# Designing an antibody Fv against a TetR/AcrR family protein

The target is a *Streptomyces* TetR/AcrR family transcriptional regulator C-terminal domain-containing protein.

Target sequence: MRYCGRLLQLLLWSSSLRTLRMGIAEAERVPEIASGYHEAVFEAPTARISAYVSQTWGMTPEEARDTAQAIVGRTVHPELVQALLGTRKPIAEHPDKTALATDVDLNRIAASVRQLLPGKPTHS

Starting Fv, numbered sequentially along each chain: VH: EVKLEESGGGLVQPGGSMKLSCVASGFLFAFFPTNWVRQSPEKGLDWVAEINGILADNVTHYAESVKGRFTISRDDSKNSVYLQMNNLRPEDTGIYYCTPELSSLAYWGQGTLVTVSA VL: DVVMTQTPLSLPVSLGDQASISCRSSQSLLDDGGKNQLHWFLQKPGQSPKLLIYKASNRISGVPERFSGSGSGTDFTLKISRVEAEDLGVYFCSQNLYKPLTFGGGTKLEIK

Co-folded model of the target and the binder:
């Protein structure tokens, strides 16, 4: 849960939002930047969560990847879209781990993620 | 605009120490692994160290030739990466570049020259 | 470590000639997503390396169409269809699929 909260916290930082908006606006003209952002910001966290879920819950690689994608989606929505569209205030200063619970609703994230996972860790 | 600026190089005697800095702007610096790569006439381009992005726990990796002597670190609040170099040897001489793993290493600074000579 | 072998080390040309530079890797550079993590750089005297071609065949924005990259797996080629004076310098290949990052030894493109 801290990892998912940390991901959202970093994405809500005003610098991250400004950069993501520029990447979206320039995606057709300079696709190499937009692709790099997608790889670093979304693909890498998904892969890390997928590995953790597979190891902890004994899921197949495909099940773990699908679960990880859902976890990332529920983590960032709706806050990321709200922030990109300006209907949610960004985090103005560089986000610090000690401000995690202040900066993001960890209870919402935990509740959403818990619904995607089995109760006890298993290996089948 | 993506920009990188290396600094901190100079002349140092063997066994000495030096700290290099790299300041980045124009991208999500915290999310990208950043490398130090050096260049010399004798060895060409030679990877030195990597510090991973914050979501990969800033894990560090080093070339075997510098392990135990060099330390890479980052301060994302300043968009900076550092390379602390101790017990320097003549073979460490070269131009040191900071290269984030953004767009297949598309972005390099101007480099900072390190000369290790008696 | 992945060894990157470039040939030739020196490539003398006349302006207007076609130039071809080879890069071979000791391991396949094809990643799980079907992309070759092989990149081509040009370094002019006194300058830092400049990326020309990424992931084997994609030109960076602003690179002229006379530059093309091809190959897959372990064998890669950079071609310049008509060499111009601004193309002279040292060309490097590199890979970032495996750690450590490794680079070819360079190919100096120079006037006969």
């Amino acid at each position: 849960m801290r990892y998912c909260g940390r991901l959202l916290q970093l994405l809500l930082w005003s610098s991250s939002l400004r950069t993501l908006r520029m990447g979206i606006a320039e995606a057709e003209r300079v696709p190499e930047i937009a692709s790099g952002y997608h790889e670093a910001v979304f693909e890498a966290p998904t892969a890390r969560i997928s590995a953790y879920v597979s190891q902890t819950w004994g899921m197949t690689p495909e099940e773990a990847r699908d679960t990880a994608q859902a976890i990332v989606g529920r983590t960032v929505h709706p806050e990321l879209v709200q922030a990109l569209l300006g209907t949610r205030k960004p985090i103005a200063e560089h986000p610090d781990k000690t401000a995690l619970a202040t900066d993001v609703d960890l209870n919402r994230i935990a509740a959403s993620v818990r619904q995607l996972l089995p109760g006890k860790p298993t290996h089948s | 605009e993506v920009k990188l600026e290396e600094s901190g190089g100079g002349l140092v005697q063997p066994g000495g120490s030096m700290k290099l800095s790299c300041v980045a702007s124009g991208f999500l610096f915290a999310f990208f692994p950043t490398n130090w790569v050096r260049q010399s006439p004798e060895k060409g381009l030679d990877w030195v160290a990597e510090i991973n992005g914050i979501l990969a726990d800033n894990v560090t990796h080093y070339a075997e030739s510098v392990k135990g002597r060099f330390t890479i670190s980052r301060d994302d609040s300043k968009n900076s990466v550092y390379l602390q170099m101790n017990n320097l040897r003549p073979e460490d001489t070269g131009i040191y570049y900071c290269t984030p793993e953004l767009s297949s290493l598309a972005y390099w600074g101007q480099g900072t020259l390190v000369t290790v000579s008696a | 470590d992945v060894v990157m072998t470039q040939t030739p080390l020196s490539l003398p040309v006349s302006l207007g000639d076609q130039a071809s530079i080879s890069c071979r890797s000791s391991q396949s550079l094809l990643d799980d997503g079907g992309k070759n993590q092989l990149h081509w750089f040009l370094q002019k005297p006194g300058q830092s390396p400049k990326l020309l071609i990424y992931k084997a065949s994609n030109r960076i924005s602003g690179v002229p169409e006379r530059f093309s990259g091809s190959g897959s797996g372990t064998d890669f080629t950079l071609k310049i269809s008509r060499v111009e004076a601004e193309d002279l310098g040292v060309y490097f290949c590199s890979q970032n699929l495996y750690k450590p990052l490794t680079f070819g030894g360079g190919t100096k493109l120079e006037i006969k």

All structures and binding outcomes here are computed predictions, not measurements.

## Heavy-chain L28K and L55T

What happens when two leucines turn polar? Predicted affinity is far lower. Heavy-chain Leu28 originally contacts target Leu20 and Tyr37, and heavy-chain Leu55 meets target Tyr3, Leu7 and Leu10. Neither replacement is reliably placed, so lost hydrophobic packing is only an inference.

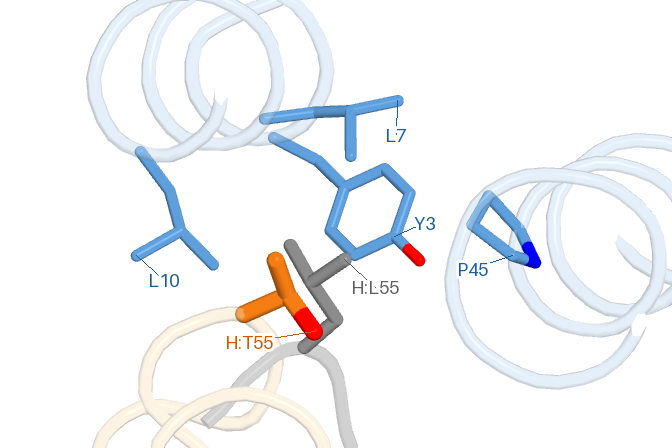
Heavy-chain L55T near target Tyr3, Leu7 and Leu10, with the old side chain gray, the new orange and target residues blue. These views use one predicted model apiece and draw its polar contacts as dashes; some don't hold up in repeat predictions, and the text doesn't count them.

## Heavy-chain Y107N and light-chain S61D

How do an amide and an acid fare? The design ranks worse, and its geometry is uncertain. Heavy-chain Tyr107 grazes target Ile33, while light-chain Ser61 hydrogen-bonds to target Glu32, which might repel aspartate.

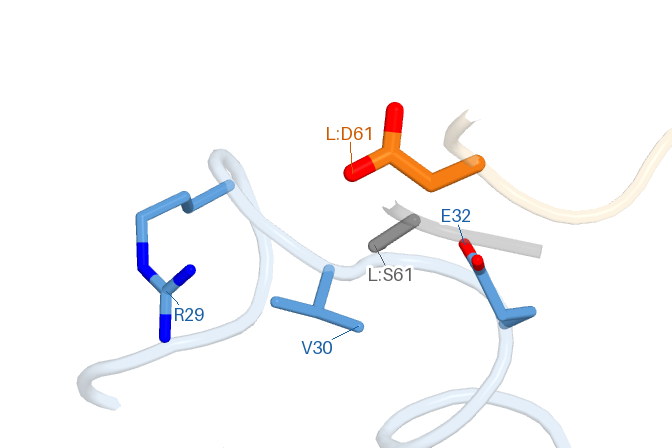
Light-chain S61D near target Arg29 and Glu32.

## Heavy-chain F32Y and light-chain Y54K

What about adding a hydroxyl and a positive charge? This scores below the incumbent, still the starting design. Heavy-chain Phe32 lies against target Gly36, Tyr37 and Ala40, and light-chain Tyr54 against target Glu32. The new arrangement is too uncertain to interpret.

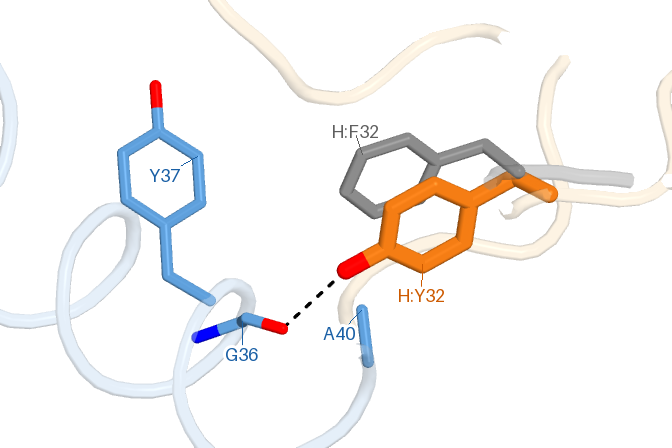
Heavy-chain F32Y near target Gly36, Tyr37 and Ala40.

## Heavy-chain A30L and A106L

What if two alanines grow into leucines? Predicted affinity is higher, and both substitutions carry forward. Neither alanine has a steady contact, whereas heavy-chain Leu30 reaches target Trp13 and Ser16, and heavy-chain Leu106 reaches target Glu32. Either may help by burying more surface.

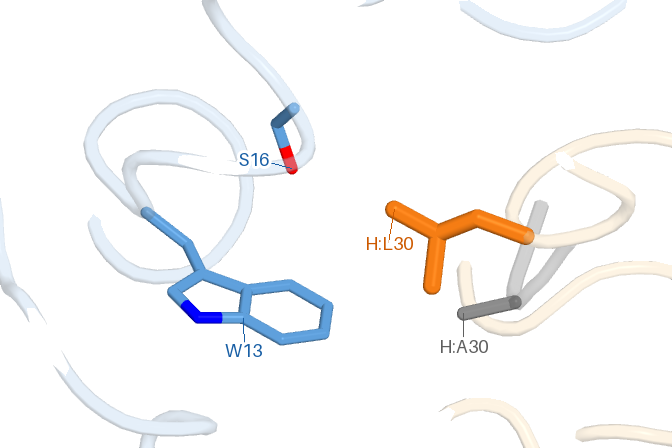
Heavy-chain A30L near target Trp13 and Ser16.

## Heavy-chain I54F and L102I

Does reshaping two hydrophobic side chains matter? The ranking hardly moves, so the incumbent stays. Heavy-chain Phe54 keeps target Leu10 but loses His94, while heavy-chain Ile102 firms up a faint contact with target Ile33. These changes may cancel.

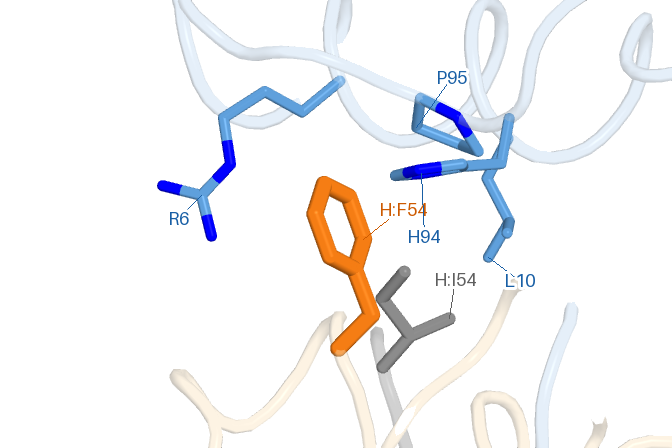
Heavy-chain I54F near target Leu10 and His94.

## Light-chain Y54K and K55Y

Can these neighbors trade side chains? The design scores about level with the incumbent and is not kept. Packing against target Glu32 fades and a salt bridge to target Glu39 disappears, though heavy-chain contacts gained elsewhere may compensate.

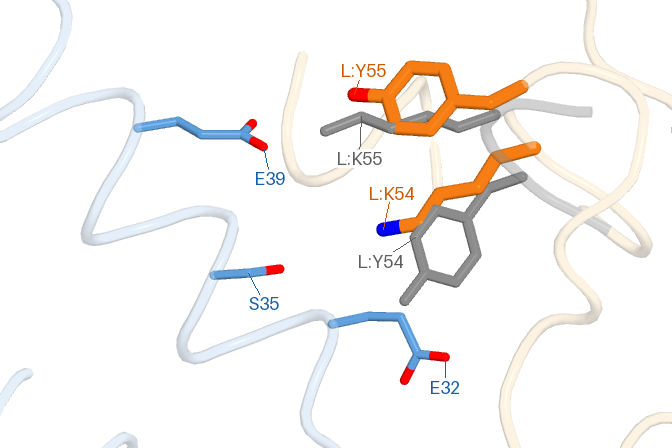
Light-chain Y54K and K55Y near target Glu32, Ser35 and Glu39.

## Heavy-chain L28D and S103Y

What do an acid in CDR-H1 and a ring in CDR-H3 do? They are predicted to destabilize the complex greatly. Heavy-chain Leu28 skims target Ser15, Arg18 and Thr19, and heavy-chain Ser103 skims the target's Glu32–Glu39 helix. Buried charge or crowding could be responsible, but the new structure is unreliable.

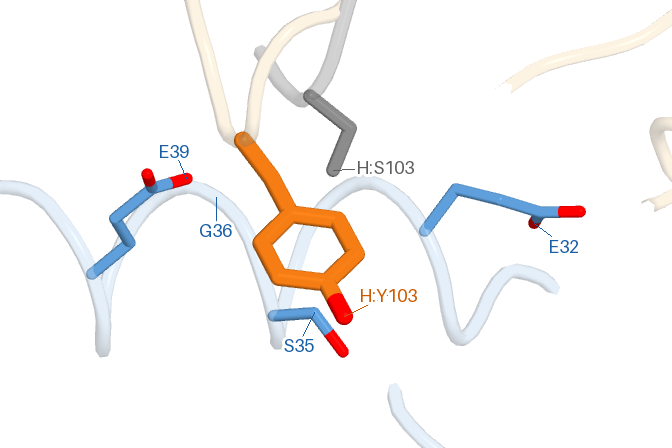
Heavy-chain S103Y near target Ser35, Gly36 and Glu39.

## Heavy-chain F31Q and Y107D

Can polar side chains replace two aromatics? Predicted affinity is lower. Heavy-chain Phe31 rests against target Ser16 and Val41; glutamine instead hydrogen-bonds to target Ser16 and Tyr37, perhaps too little to repay the lost packing. Heavy-chain Asp107 also loses the tyrosine's slight contact with target Ile33.

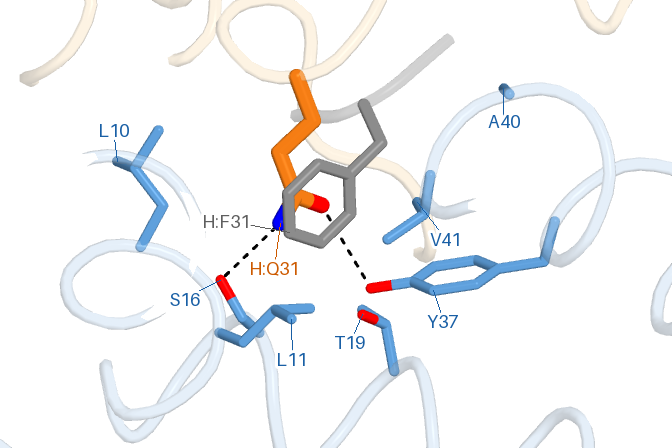
Heavy-chain F31Q near target Ser16, Tyr37 and Val41.

## Heavy-chain L28F and F32Y

How does a bulkier CDR-H1 fare? It ranks far worse. Heavy-chain Phe28 sits more firmly against target Arg18 and Thr19, while heavy-chain Tyr32 leaves target Ala40 and hydrogen-bonds to the backbone of target Ile33 and Tyr37. These contacts do not explain so large a drop.

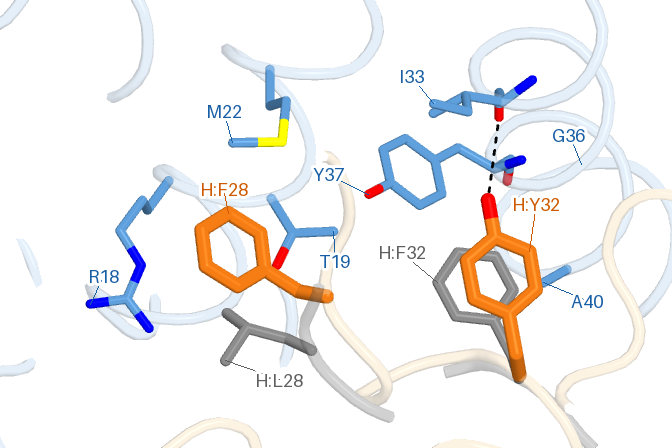
Heavy-chain F32Y and L28F near target Arg18, Thr19, Ile33 and Tyr37.

## Heavy-chain G26R and light-chain I60R

What do two arginines bring? Predicted affinity is essentially unchanged, and neither is kept. Heavy-chain Arg26 loses glycine's marginal contact with target Met22. Light-chain Arg60 only brushes target Glu32, where isoleucine packs, so opposite charges yield no salt bridge here.

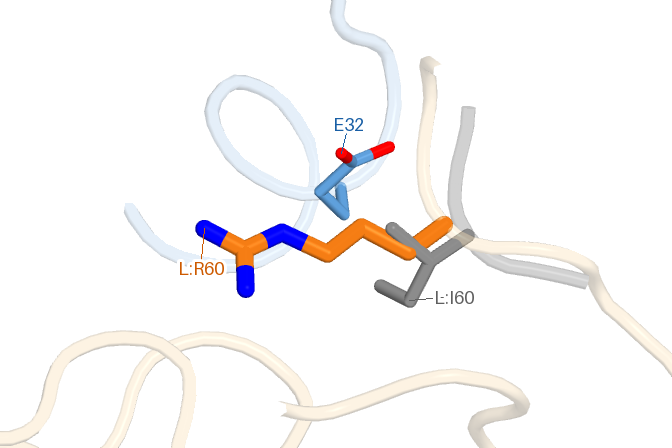
Light-chain I60R near target Glu32.

## Heavy-chain F31M and light-chain S61Y

What if one chain loses a ring and the other gains one? The design scores far below the incumbent. Heavy-chain Met31 retains target Ser16 and Val41. Light-chain Tyr61 leans on target Arg29 but gives up hydrogen bonds to that residue's backbone and to target Glu32, a plausible part of the cost.

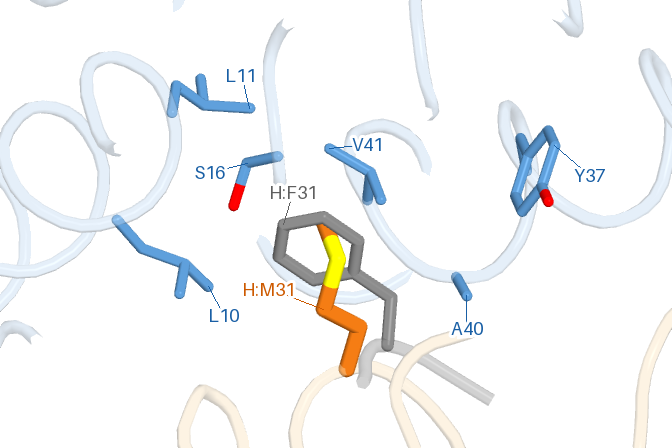
Heavy-chain F31M near target Ser16 and Val41.

## Heavy-chain F31Y and L106R

Do a hydroxyl and an arginine suit these sites? Together they are predicted to destabilize the complex. Heavy-chain Tyr31 keeps the ring's contacts and adds hydrogen bonds to target Ser16 and the Leu10 backbone. Heavy-chain Arg106 loses target Glu32. Either that loss or burying the hydroxyl may hurt.

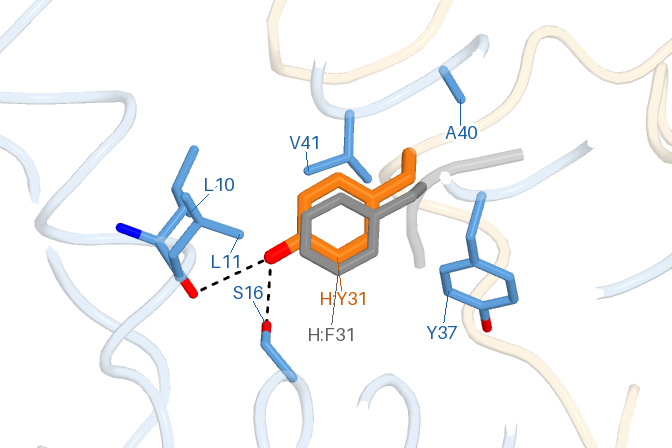
Heavy-chain F31Y near target Leu10, Ser16 and Val41.

## Heavy-chain I54L and L55N

How does CDR-H2 take an isomer and an amide? The design ranks worse. Heavy-chain Leu54 keeps target Leu10 but loses His94. Heavy-chain Asn55 leaves target Leu7, Leu10 and Val41 for Ala44 and Pro45, hydrogen-bonding to target Tyr3 and the Ala40 backbone. The vacated patch probably prefers a nonpolar partner.

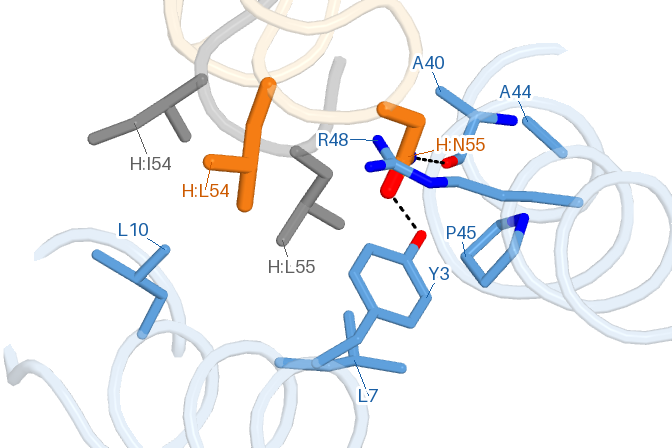
Heavy-chain L55N and I54L near target Tyr3, Leu7, Leu10 and Pro45.

## Heavy-chain F31L and light-chain Y54K

Can leucine and lysine stand in for rings? Predicted affinity is lower. Heavy-chain Leu31 holds target Val41 but loses Ser16, and light-chain Lys54 has only slight contact with target Glu32. Hydrophobicity alone may not suffice at heavy-chain position 31.

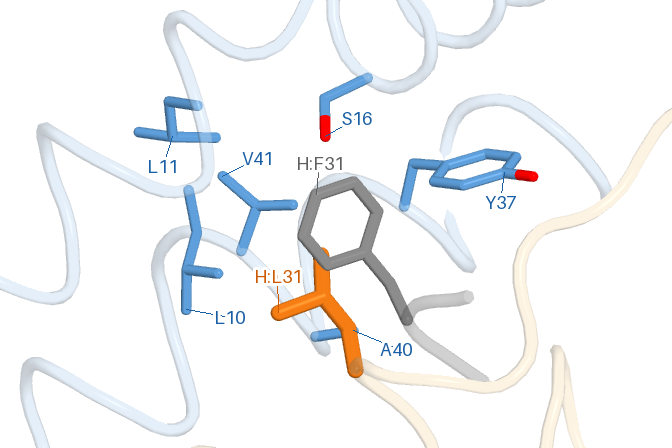
Heavy-chain F31L near target Ser16 and Val41.

## Heavy-chain L28I and F31T

What about β-branched side chains in CDR-H1? They score below the incumbent. Heavy-chain Ile28 settles against target Ser15, while heavy-chain Thr31 trades target Ser16 and Val41 for Leu10. Threonine may be too small to fill the ring's space.

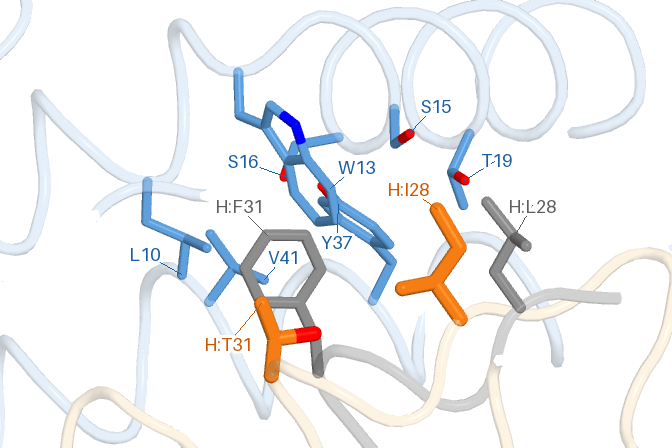
Heavy-chain F31T and L28I near target Leu10, Ser15, Ser16 and Val41.

## Heavy-chain I54Q and light-chain I60F

What if two isoleucines become an amide and an aromatic? Predicted affinity is far higher, and this becomes the incumbent. Heavy-chain Gln54 preserves packing against target Leu10 and adds hydrogen bonds to target Arg6 and His94, apparently suiting a partly polar site. Light-chain Phe60 contacts target Glu32, as isoleucine does. Elsewhere, heavy-chain Leu28 gains a backbone hydrogen bond to target Tyr37. Neither substitution can be credited alone.

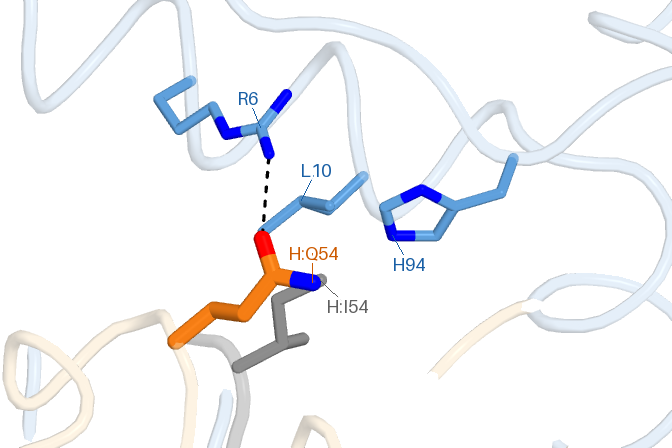
Heavy-chain I54Q near target Arg6, Leu10 and His94.

## Heavy-chain F31L and light-chain Y98H

How does leucine fare in this setting, alongside a histidine? The design ranks far worse. In the incumbent, heavy-chain Phe31 nestles among target Leu10, Leu11, Ser16, Tyr37 and Val41; leucine merely grazes target Ala40. Light-chain position 98 has no steady contact either way, so lost ring packing is a plausible but unproven cause.

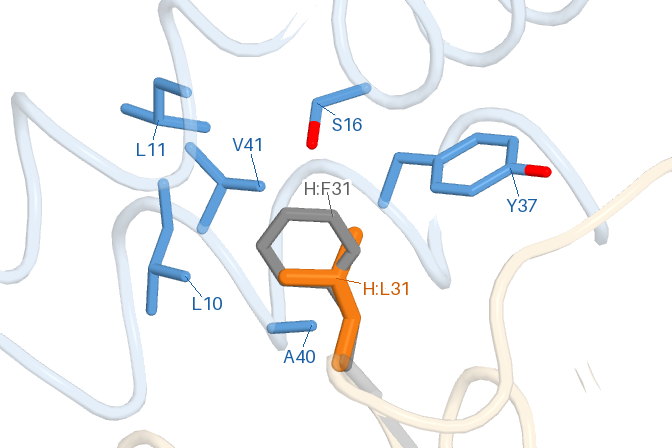
Heavy-chain F31L near target Leu10, Tyr37, Ala40 and Val41.

## The final design and what the target wants

The best design carries heavy-chain A30L, I54Q and A106L with light-chain I60F, and ranks far better than the start.

Final sequence: VH: EVKLEESGGGLVQPGGSMKLSCVASGFLFLFFPTNWVRQSPEKGLDWVAEINGQLADNVTHYAESVKGRFTISRDDSKNSVYLQMNNLRPEDTGIYYCTPELSSLLYWGQGTLVTVSA VL: DVVMTQTPLSLPVSLGDQASISCRSSQSLLDDGGKNQLHWFLQKPGQSPKLLIYKASNRFSGVPERFSGSGSGTDFTLKISRVEAEDLGVYFCSQNLYKPLTFGGGTKLEIK

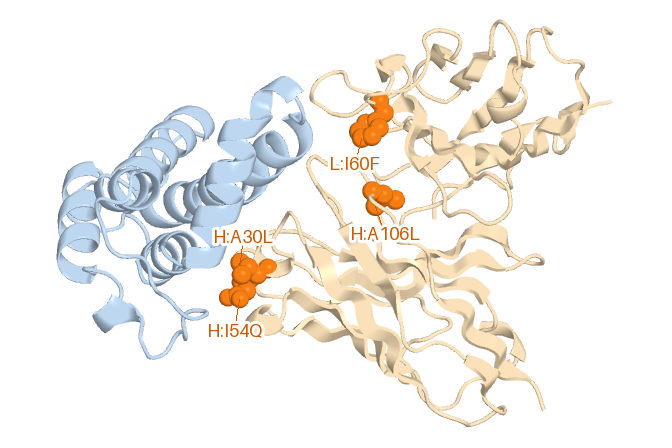
The final complex, with the target pale blue, the binder pale orange and side chains changed from the start as orange spheres.

The predictions favor a hydrophobic heavy-chain core against the target's helices. They prefer phenylalanine at heavy-chain 31, among target Leu10, Tyr37 and Val41, and at heavy-chain 32, over target Gly36 and Ala40. Leucine suits heavy-chain 28 and 30, beside target Trp13, and heavy-chain 55, on target Tyr3, Leu7 and Leu10.

Around this core, the favored model pairs heavy-chain Gln54 with target Arg6 and His94, heavy-chain Asp57 with target Arg48, and heavy-chain Ser103 with target Glu39. Light-chain Phe60 lies against target Glu32.

The predictions discourage replacing heavy-chain Leu28, Phe31, Phe32 or Leu55, even when hydrogen bonds are gained, and putting an acid or a ring at light-chain 61. Positive charges near target Glu32 show no benefit. Because substitutions come in pairs, each single-position preference remains an inference.